We start with a nanobody of 118 residues, set against a ferritin-like diiron domain-containing protein from the Parcubacteria group.

The target sequence: MLQDSNHDLVHALSEKNDALWRYRNHYRKSSAGCEQCMNLWQALEADDEKHVRMLSEEIKRHMDEGKFT

The starting nanobody: EVQLVESGGGLVQPGRSLTLSCAASGFIFHRFMFGWYRQAPGKQRELVAAILGTVPLYADSVKGRFTISRDNAKNSIYLQMNSLRPEDTALYYCAATDSDERDGPIYWGQGTQVTVSS

Predicted complex (target, then binder):
């Protein structure tokens, strides 16, 4: 059983991955007639890609410090 | 019923490569983080590589040398270990954590031994 803080990081990363999949495979396609919608999804995708990197780096820090327990 | 079964361990010379495999059955792959832990004698078990969805994670000690991957069609997770060093000697465990079950268990395989020596 992971400590709560480590599981929360894993869960948050999972949620960001799911959102990125939806942006790439559904939302941008469904908004083809709306330029402002398309720009929004592109911006949110870029933001969530940054969040995936941030969460991954924190998990890695826990791994390197022997704290991913 | 869930099950993890490792294979591919062995004795290798420094600088050589080895591929570990983990057959994972009974899992909902997209929800689980799969990882490779290792434990050397007298040391704590440590997570050295993990994969969640398409996102791989590596400890600094193995980054650039080890690559984790998964094949959903074969229900398998792999650890490609290149440029092996004596300090990589350990019992390697495949493990799985349900990303949605906060107080859920870590599922463990039986372990496969990797020994790097001249």
């Amino acid at each position: 059983m992971l400590q709560d803080s480590n599981h929360d990081l894993v869960h948050a990363l999972s949620e960001k991955n799911d959102a990125l999949w939806r942006y790439r495979n559904h939302y941008r396609k469904s908004s083809a007639g709306c330029e402002q919608c398309m720009n929004l999804w592109q911006a949110l995708e870029a933001d969530d890609e940054k969040h995936v990197r941030m969460l991954s780096e924190e998990i890695k820090r826990h791994m390197d410090e022997g704290k991913f327990t | 019923e869930v099950q993890l079964v490792e294979s591919g361990g062995g004795l290798v010379q420094p600088g050589r490569s080895l591929t570990l495999s983990c057959a994972a059955s009974g899992f909902i792959f997209h929800r689980f983080m799969f990882g490779w832990y290792r434990q050397a004698p007298g040391k704590q078990r440590e997570l050295v590589a993990a994969i969640l969805g398409t996102v791989p994670l590596y400890a600094d000690s193995v980054k650039g040398r080890f690559t984790i991957s998964r094949d959903n069609a074969k229900n398998s997770i792999y650890l490609q270990m290149n440029s092996l060093r004596p300090e990589d000697t350990a019992l390697y465990y495949c493990a799985a954590t349900d990303s949605d079950e906060r107080d859920g268990p870590i599922y463990w395989g039986q372990g496969t031994q990797v020994t790097v020596s001249s």

Every structure here is predicted, and every verdict on binding is computed from those structures rather than measured. Numbering runs sequentially along each chain, with no antibody scheme.

The nanobody sits on a mostly helical surface. Its CDR3 loop follows the target from Met1 to Glu15, with the binder's Arg102 forming salt bridges to the target's Asp4 and Asp8. In CDR2, Leu52 rests on the target's Leu13 and Ser14, and Leu57 on its Ser56 and Ile59. Met33 of CDR1 and Leu47 of the framework together cover the target's Val10, Met63 and Phe68, while framework Asp60 pairs with the target's Lys60. Each trial changes the current lead, which for now is this design.

In CDR3, Glu101 has a backbone hydrogen bond with the target's His7, and Asp103 touches the target's Met1, close to its Asp4. Does E101I with D103H damage the interface? Yes, predicted binding suffers badly. The variant has no reliable placement on the target, so there are no contacts to tell us which change is responsible.

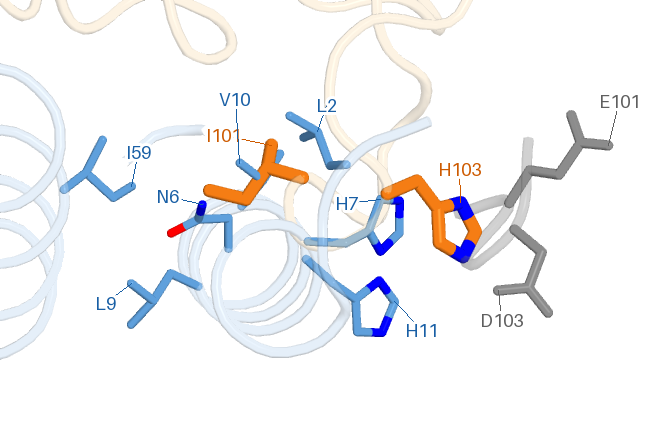
E101I and D103H are laid onto the earlier pose near the target's Leu2, His7 and His11, with old side chains gray, new ones orange and target residues blue. These views use one predicted model apiece and draw its polar contacts as dashes; the description keeps to bonds found in a majority of the models.

The binder's Leu52 also makes a backbone hydrogen bond to the target's Asn17, and Arg102 holds those two target aspartates. Is L52H with R102Y an upgrade or a downgrade? A steep predicted downgrade, with no dependable pose. Giving up salt bridges and making a hydrophobic contact polar could each contribute.

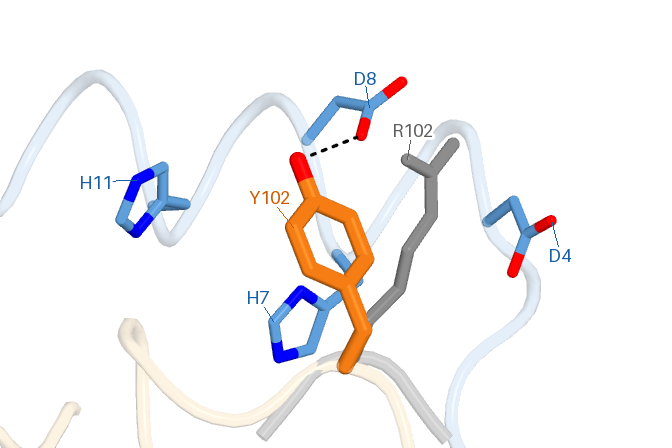
R102Y is shown with the target's Asp4, His7, Asp8 and His11.

Now take T54D, at a CDR2 position with no lasting contact, and D103R, which replaces the acid beside the target's Asp4. Do they compromise binding? They don't; they are predicted to strengthen it, and this becomes the current lead. Asp54 still makes no steady contact, while Arg103 stays on the target's Met1 and forms a salt bridge with its Asp4. Turning repulsion into attraction is the likely gain, though neither change is tested alone.

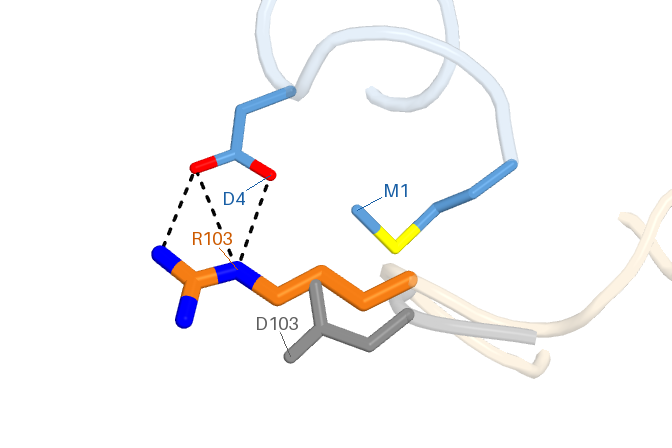
D103R is shown beside the target's Met1 and Asp4.

CDR2's Tyr58 only grazes the target's Lys60 and Met63, and Arg103 carries the new salt bridge. Would Y58R with R103F harm the interface? Yes, modelled binding falls sharply. Arg58 remains marginal, and Phe103 keeps the target's Met1 but cannot pair with its Asp4. The binder's Ser99 and Arg102 also lose contacts with the target's His7, suggesting a disturbance along CDR3.

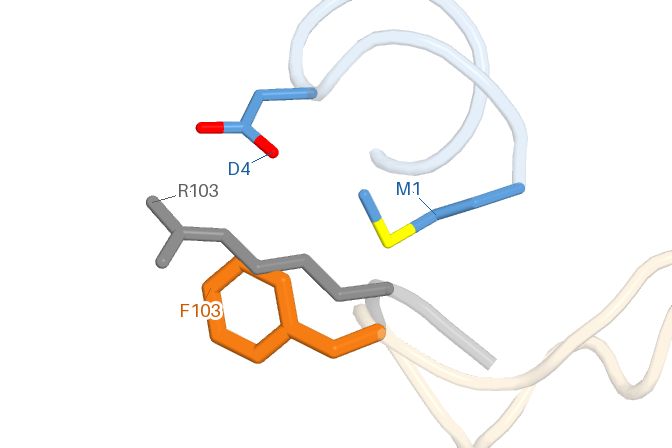
R103F appears with the target's Met1 and Asp4.

The binder's Leu57 lies on the target's Ser56 and Ile59, and CDR3's Ser99 hydrogen-bonds to the target's Ser14. Is L57I with S99A a step up or down? A predicted step up, and both changes join the current lead. Ile57 keeps the old contacts and adds the target's Lys60 and Met63. Ala99 gives up the serine's bond but retains backbone bonds to the target's His7 and His11. Broader packing plausibly outweighs the lost hydroxyl.

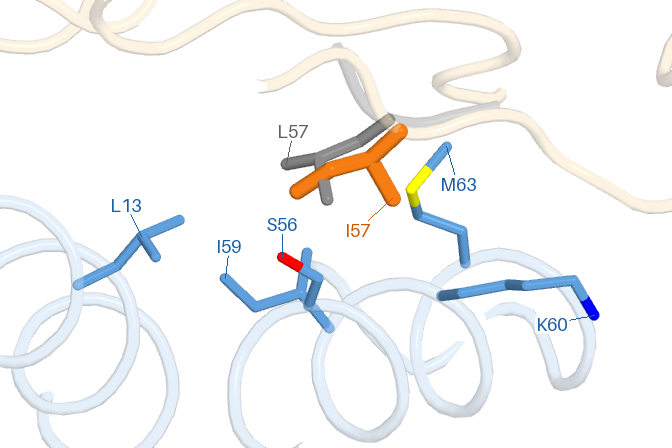
L57I is shown among the target's Ser56, Ile59, Lys60 and Met63.

In CDR2, Val55 touches the target's Val52, while Tyr58 skims its Lys60 and Met63. Is binding compromised by V55I with Y58F? No, it is predicted to stay about level, and the current lead stands. Phe58 remains peripheral. Ile55 adds the target's Leu13 and Asn17, but the binder's Leu52 loses its contacts with those same residues, so one neighbour seems merely to displace another.

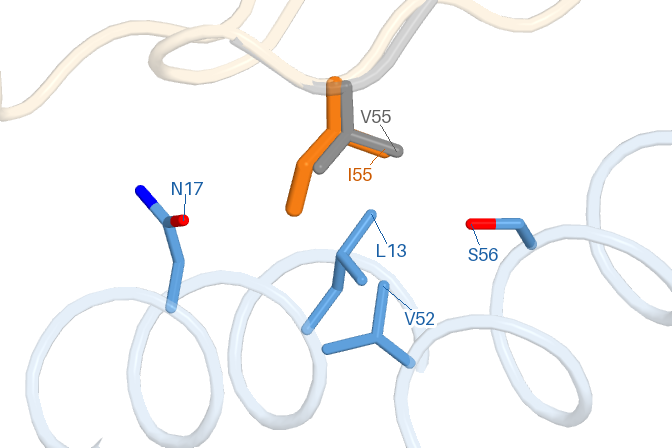
V55I is shown with the target's Leu13, Asn17 and Val52.

Consider L52Q and I57F, which replace the aliphatic side chains lying on the target's Leu13 and Ile59, respectively. Does the interface suffer? Yes, severely in the prediction, which settles on no trustworthy pose. Glutamine may be too polar for one site, or phenylalanine too bulky for the other.

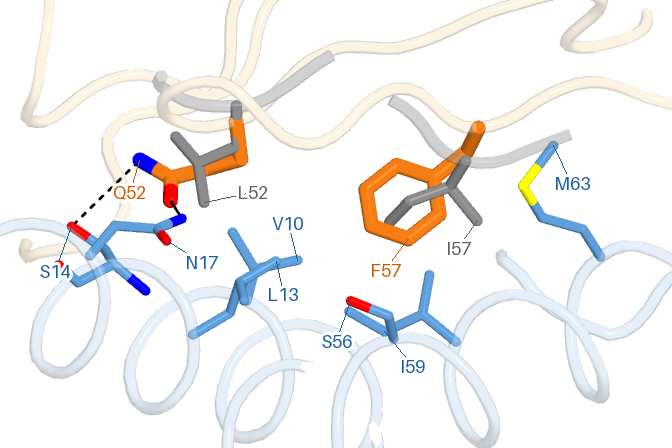
I57F and L52Q appear near the target's Leu13, Asn17, Ile59 and Met63.

Back in CDR3, Glu101 has its backbone bond to the target's His7, and Arg103 its bridge to the target's Asp4. Is E101F with R103V an upgrade or a downgrade? A large computed downgrade. With the binding arrangement uncertain, we can only suspect the cost of replacing two charged loop residues, one of them paired, with hydrophobic ones.

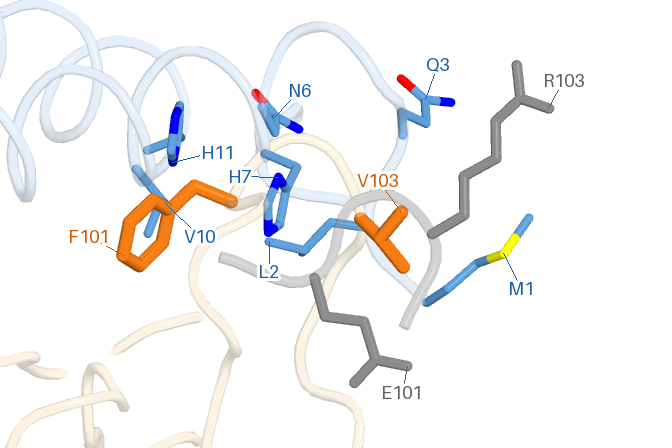
R103V and E101F are laid onto the earlier pose near the target's Met1, Leu2, His7 and His11.

The binder's Ile57 lies along the target helix from Ser56 to Met63, and Arg102 engages the target's Asp4, His7 and Asp8. Do I57W and R102E compromise binding? Yes, predicted binding is heavily compromised, and no convincing pose emerges. A glutamate would face two acids, and tryptophan may crowd the helix; either could be enough.

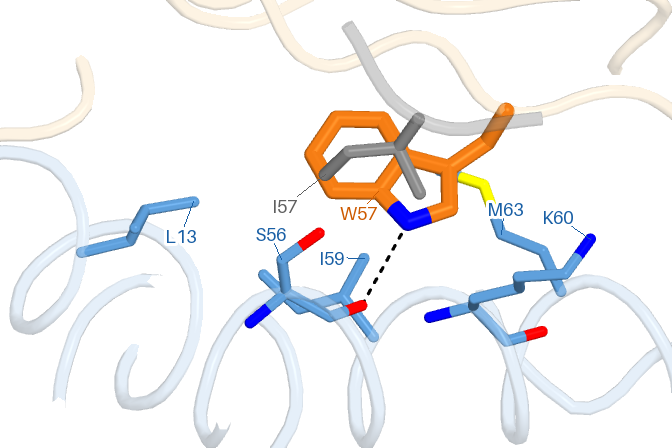
I57W is shown against the target's Ser56, Ile59, Lys60 and Met63.

Suppose L52F replaces the leucine on the target's Leu13 and Ser14, and E101Y the glutamate bonded to its His7. Is the interface damaged? Yes, binding is expected to suffer greatly. Phe52 keeps the leucine's contacts and Tyr101 adds the target's His11, but CDR3 rearranges. Its Asp98 and Ala99 lose backbone bonds to the target's His7, which Asp100 and Arg103 now contact, and Arg102 stops packing against the target's Asp4. The shifted loop may fit less well despite its new contacts.

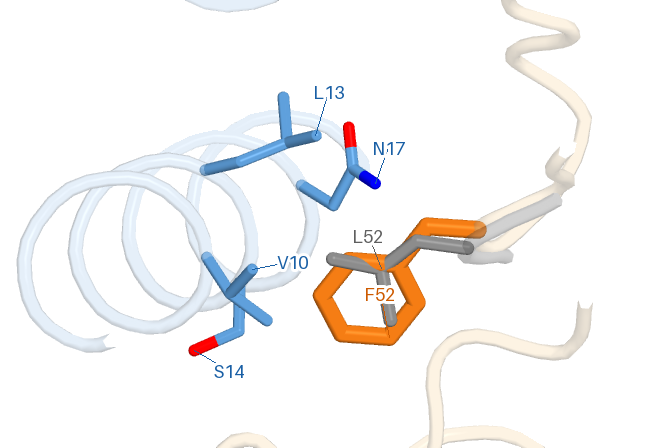
L52F is shown with the target's Val10, Leu13, Ser14 and Asn17.

Pair that same L52F with R103Y, where arginine meets the target's Met1 and Asp4. Better or worse? Worse, by prediction. Phe52 lies against the target's Leu13, Ser14 and Asn17 without the backbone hydrogen bond, and Tyr103 keeps only the target's Met1. Losing both a hydrogen bond and a salt bridge is a plausible explanation.

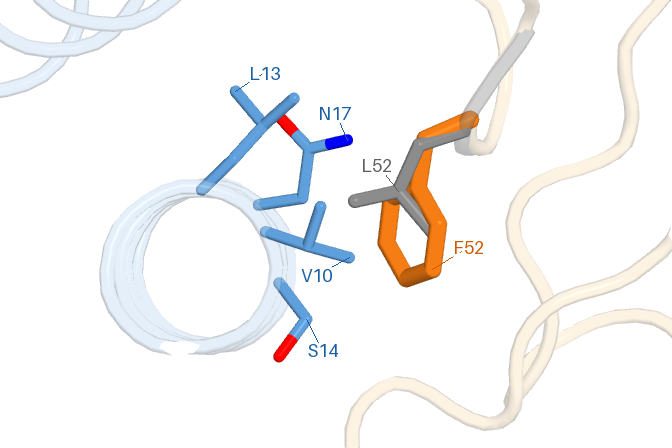
L52F appears beside the target's Val10, Leu13, Ser14 and Asn17.

CDR1's Met33 covers the target's Val10 and Phe68, while CDR2's Leu52 covers its Leu13 and Ser14. Would M33I with L52Y weaken binding? Yes, the computed loss is large, and the nanobody cannot be placed with confidence. Isoleucine may lack methionine's flexible reach, and tyrosine may need more room than leucine, but we cannot separate the two.

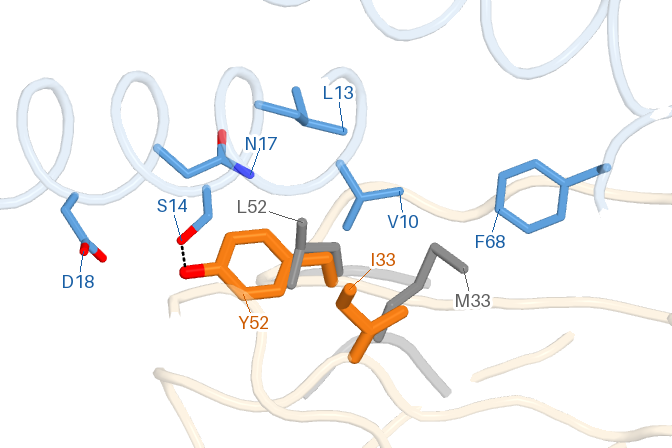
L52Y and M33I are shown near the target's Val10, Leu13, Asn17 and Phe68.

Phe32 in CDR1 has no consistent target contact, and Glu101 in CDR3 has its backbone bond to the target's His7. Does F32Y with E101L hurt the interface? Yes, predicted binding drops a long way. Tyr32 gains no steady contact, and Leu101 trades the bond for packing on the target's His11. The binder's Ala99 also loses its bond to the target's His7, while Arg102 loses its packing on the target's Asp4 and its bridge to Asp8. CDR3 appears to have slipped.

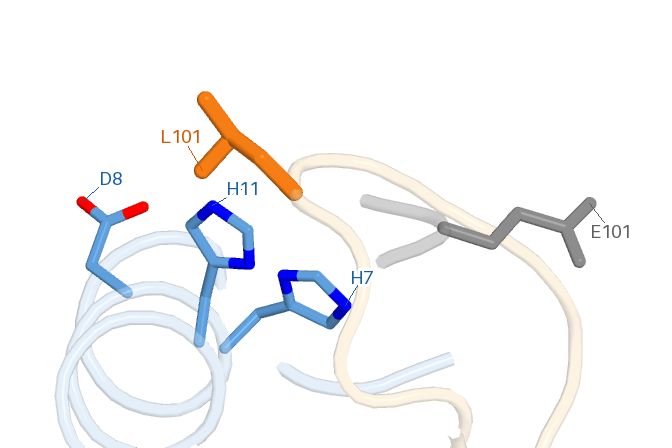
E101L is shown with the target's His7, Asp8 and His11, with the old binder laid onto the new pose.

CDR2's Ala59 just brushes the target's Met63 and Asp64, and CDR3's Ile106 rests on its Met1 and Leu2. Is A59N with I106W an upgrade or a downgrade? Neither; it is a predicted sideways move and is not kept. Asn59 bonds to the backbone of the target's Met63, Trp106 adds the target's Phe68, and Tyr58 gains a backbone bond to the target's Lys60. The binder's Thr97 comes off the target's Leu2, which may offset those gains.

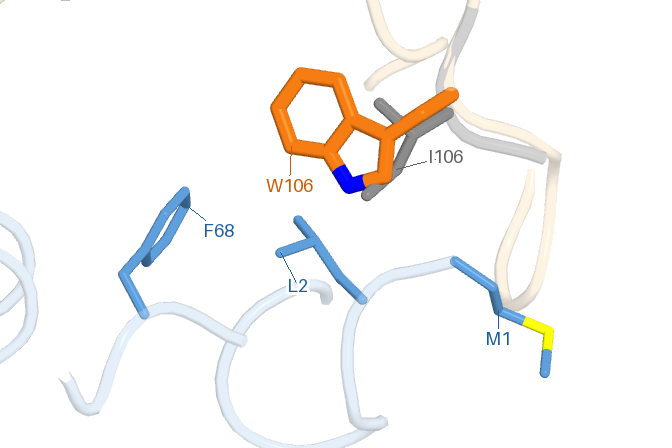
I106W is shown with the target's Met1, Leu2 and Phe68.

Take V55T, at the contact with the target's Val52, together with E101I, at the backbone bond to its His7. Is binding compromised? Yes, it is modelled as weaker. Ile101 preserves the bond, while Thr55 leaves the target's Val52 to touch its Leu13 and hydrogen-bond to its Asn17. That bond may not repay the cost of taking a hydroxyl out of water, though the lost glutamate could matter too.

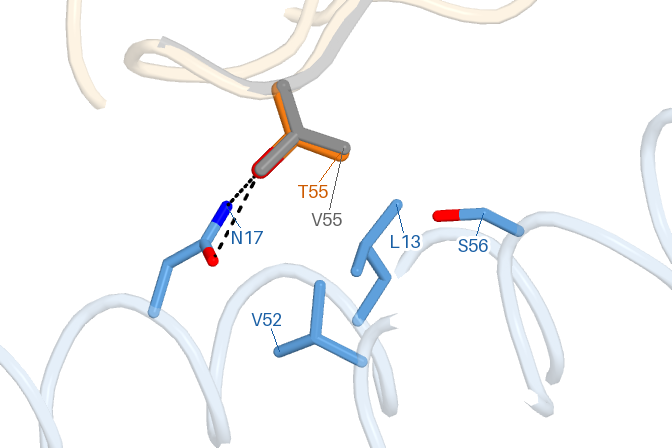
V55T appears among the target's Leu13, Asn17 and Val52.

In the current lead's CDR3, Thr97 touches the target's Leu2, and Asp100 only skirts its His7, His11 and Ser14. Would T97M with D100L damage the interface? No, predicted binding holds, without displacing the current lead. Met97 keeps the threonine's contact, and Leu100 settles against the target's His11 as the binder's Ala99 loses its backbone bond there. It looks like an even exchange.

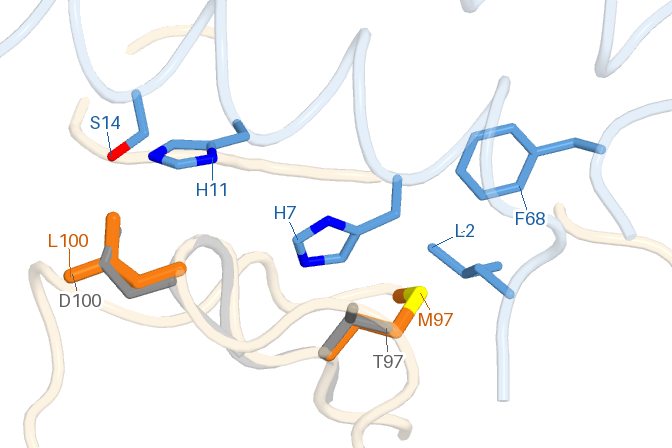
D100L and T97M are shown with the target's Leu2, His7, His11 and Ser14.

What about T97V, on the target's Leu2, with E101L, at its His7: up or down? Neither, in the prediction, so the current lead stays. Both contacts survive, as makes sense for a similarly sized side chain and a backbone bond. Leu101 is therefore tolerable in this company, hinting that its earlier poor showing involved F32Y.

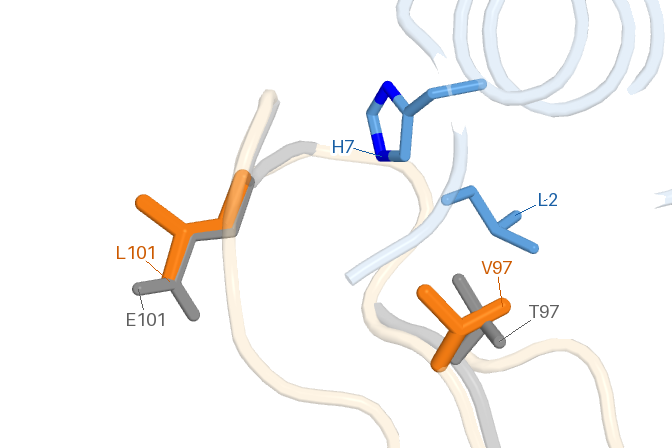
T97V and E101L appear with the target's Leu2 and His7.

Now combine T97V, again on the target's Leu2, with D100K, replacing the aspartate that hardly reaches its His7, His11 and Ser14. Does this compromise binding? It doesn't; it is predicted to strengthen it, and both changes enter the current lead. Val97 keeps its contact. Lys100 hydrogen-bonds to the target's Ser14 and forms salt bridges with its Glu15 and Asp18, although the binder's Ala99 loses its bond to the target's His11. Since T97V brings no gain in its other pairing, the new charge pairs are the likelier cause.

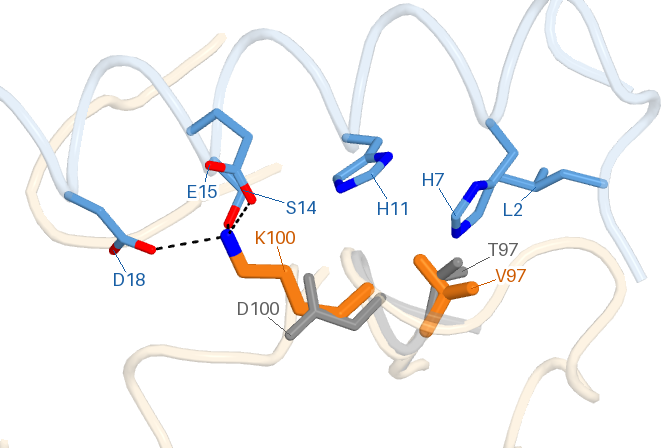
D100K and T97V are shown with the target's Leu2, Ser14, Glu15 and Asp18.

The best design overall carries T54D, L57I, T97V, S99A, D100K and D103R. Its interface is modelled with confidence, and its predicted binding is far better than the starting design's.

Its sequence: EVQLVESGGGLVQPGRSLTLSCAASGFIFHRFMFGWYRQAPGKQRELVAAILGDVPIYADSVKGRFTISRDNAKNSIYLQMNSLRPEDTALYYCAAVDAKERRGPIYWGQGTQVTVSS

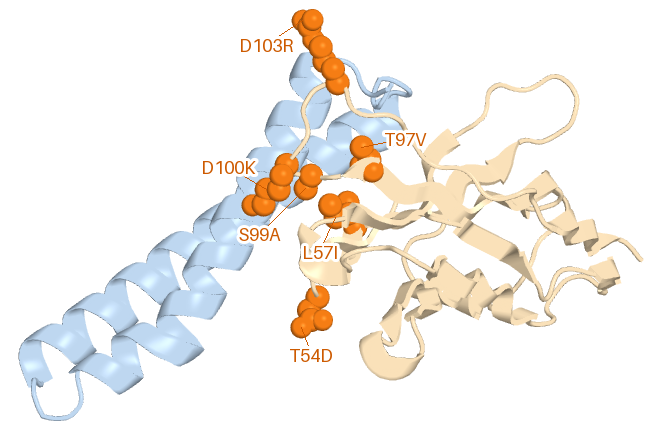
The whole final complex is shown with the target pale blue, the binder pale orange and the side chains that differ from the start as orange spheres.

So what does this target want from a binder? The predictions favor positive charge in CDR3, placed opposite the target's acids: Arg103 for Asp4, Arg102 for Asp4 and Asp8, and Lys100 for Glu15 and Asp18. They also favor a loop that keeps its backbone bonds to the target's His7, made in the best design by Asp98 and Glu101.

Elsewhere they favor moderately sized hydrophobic side chains: Met33 and Leu47 over the target's Val10, Met63 and Phe68, Leu52 on its Leu13, Val55 on its Val52, Ile57 along its helix around Ile59, and Val97 and Ile106 at its amino terminus. Framework Asp60, never varied, supplies a salt bridge to the target's Lys60.

Because the changes come in pairs, the cautions are inferences. The predictions argue against putting acids opposite the target's acids, removing either CDR3 arginine, placing polar or aromatic residues at binder position 52, or placing aromatic rings at binder positions 57 and 101. Nor do they reward extra bulk that gains a contact only by taking one from a neighbour.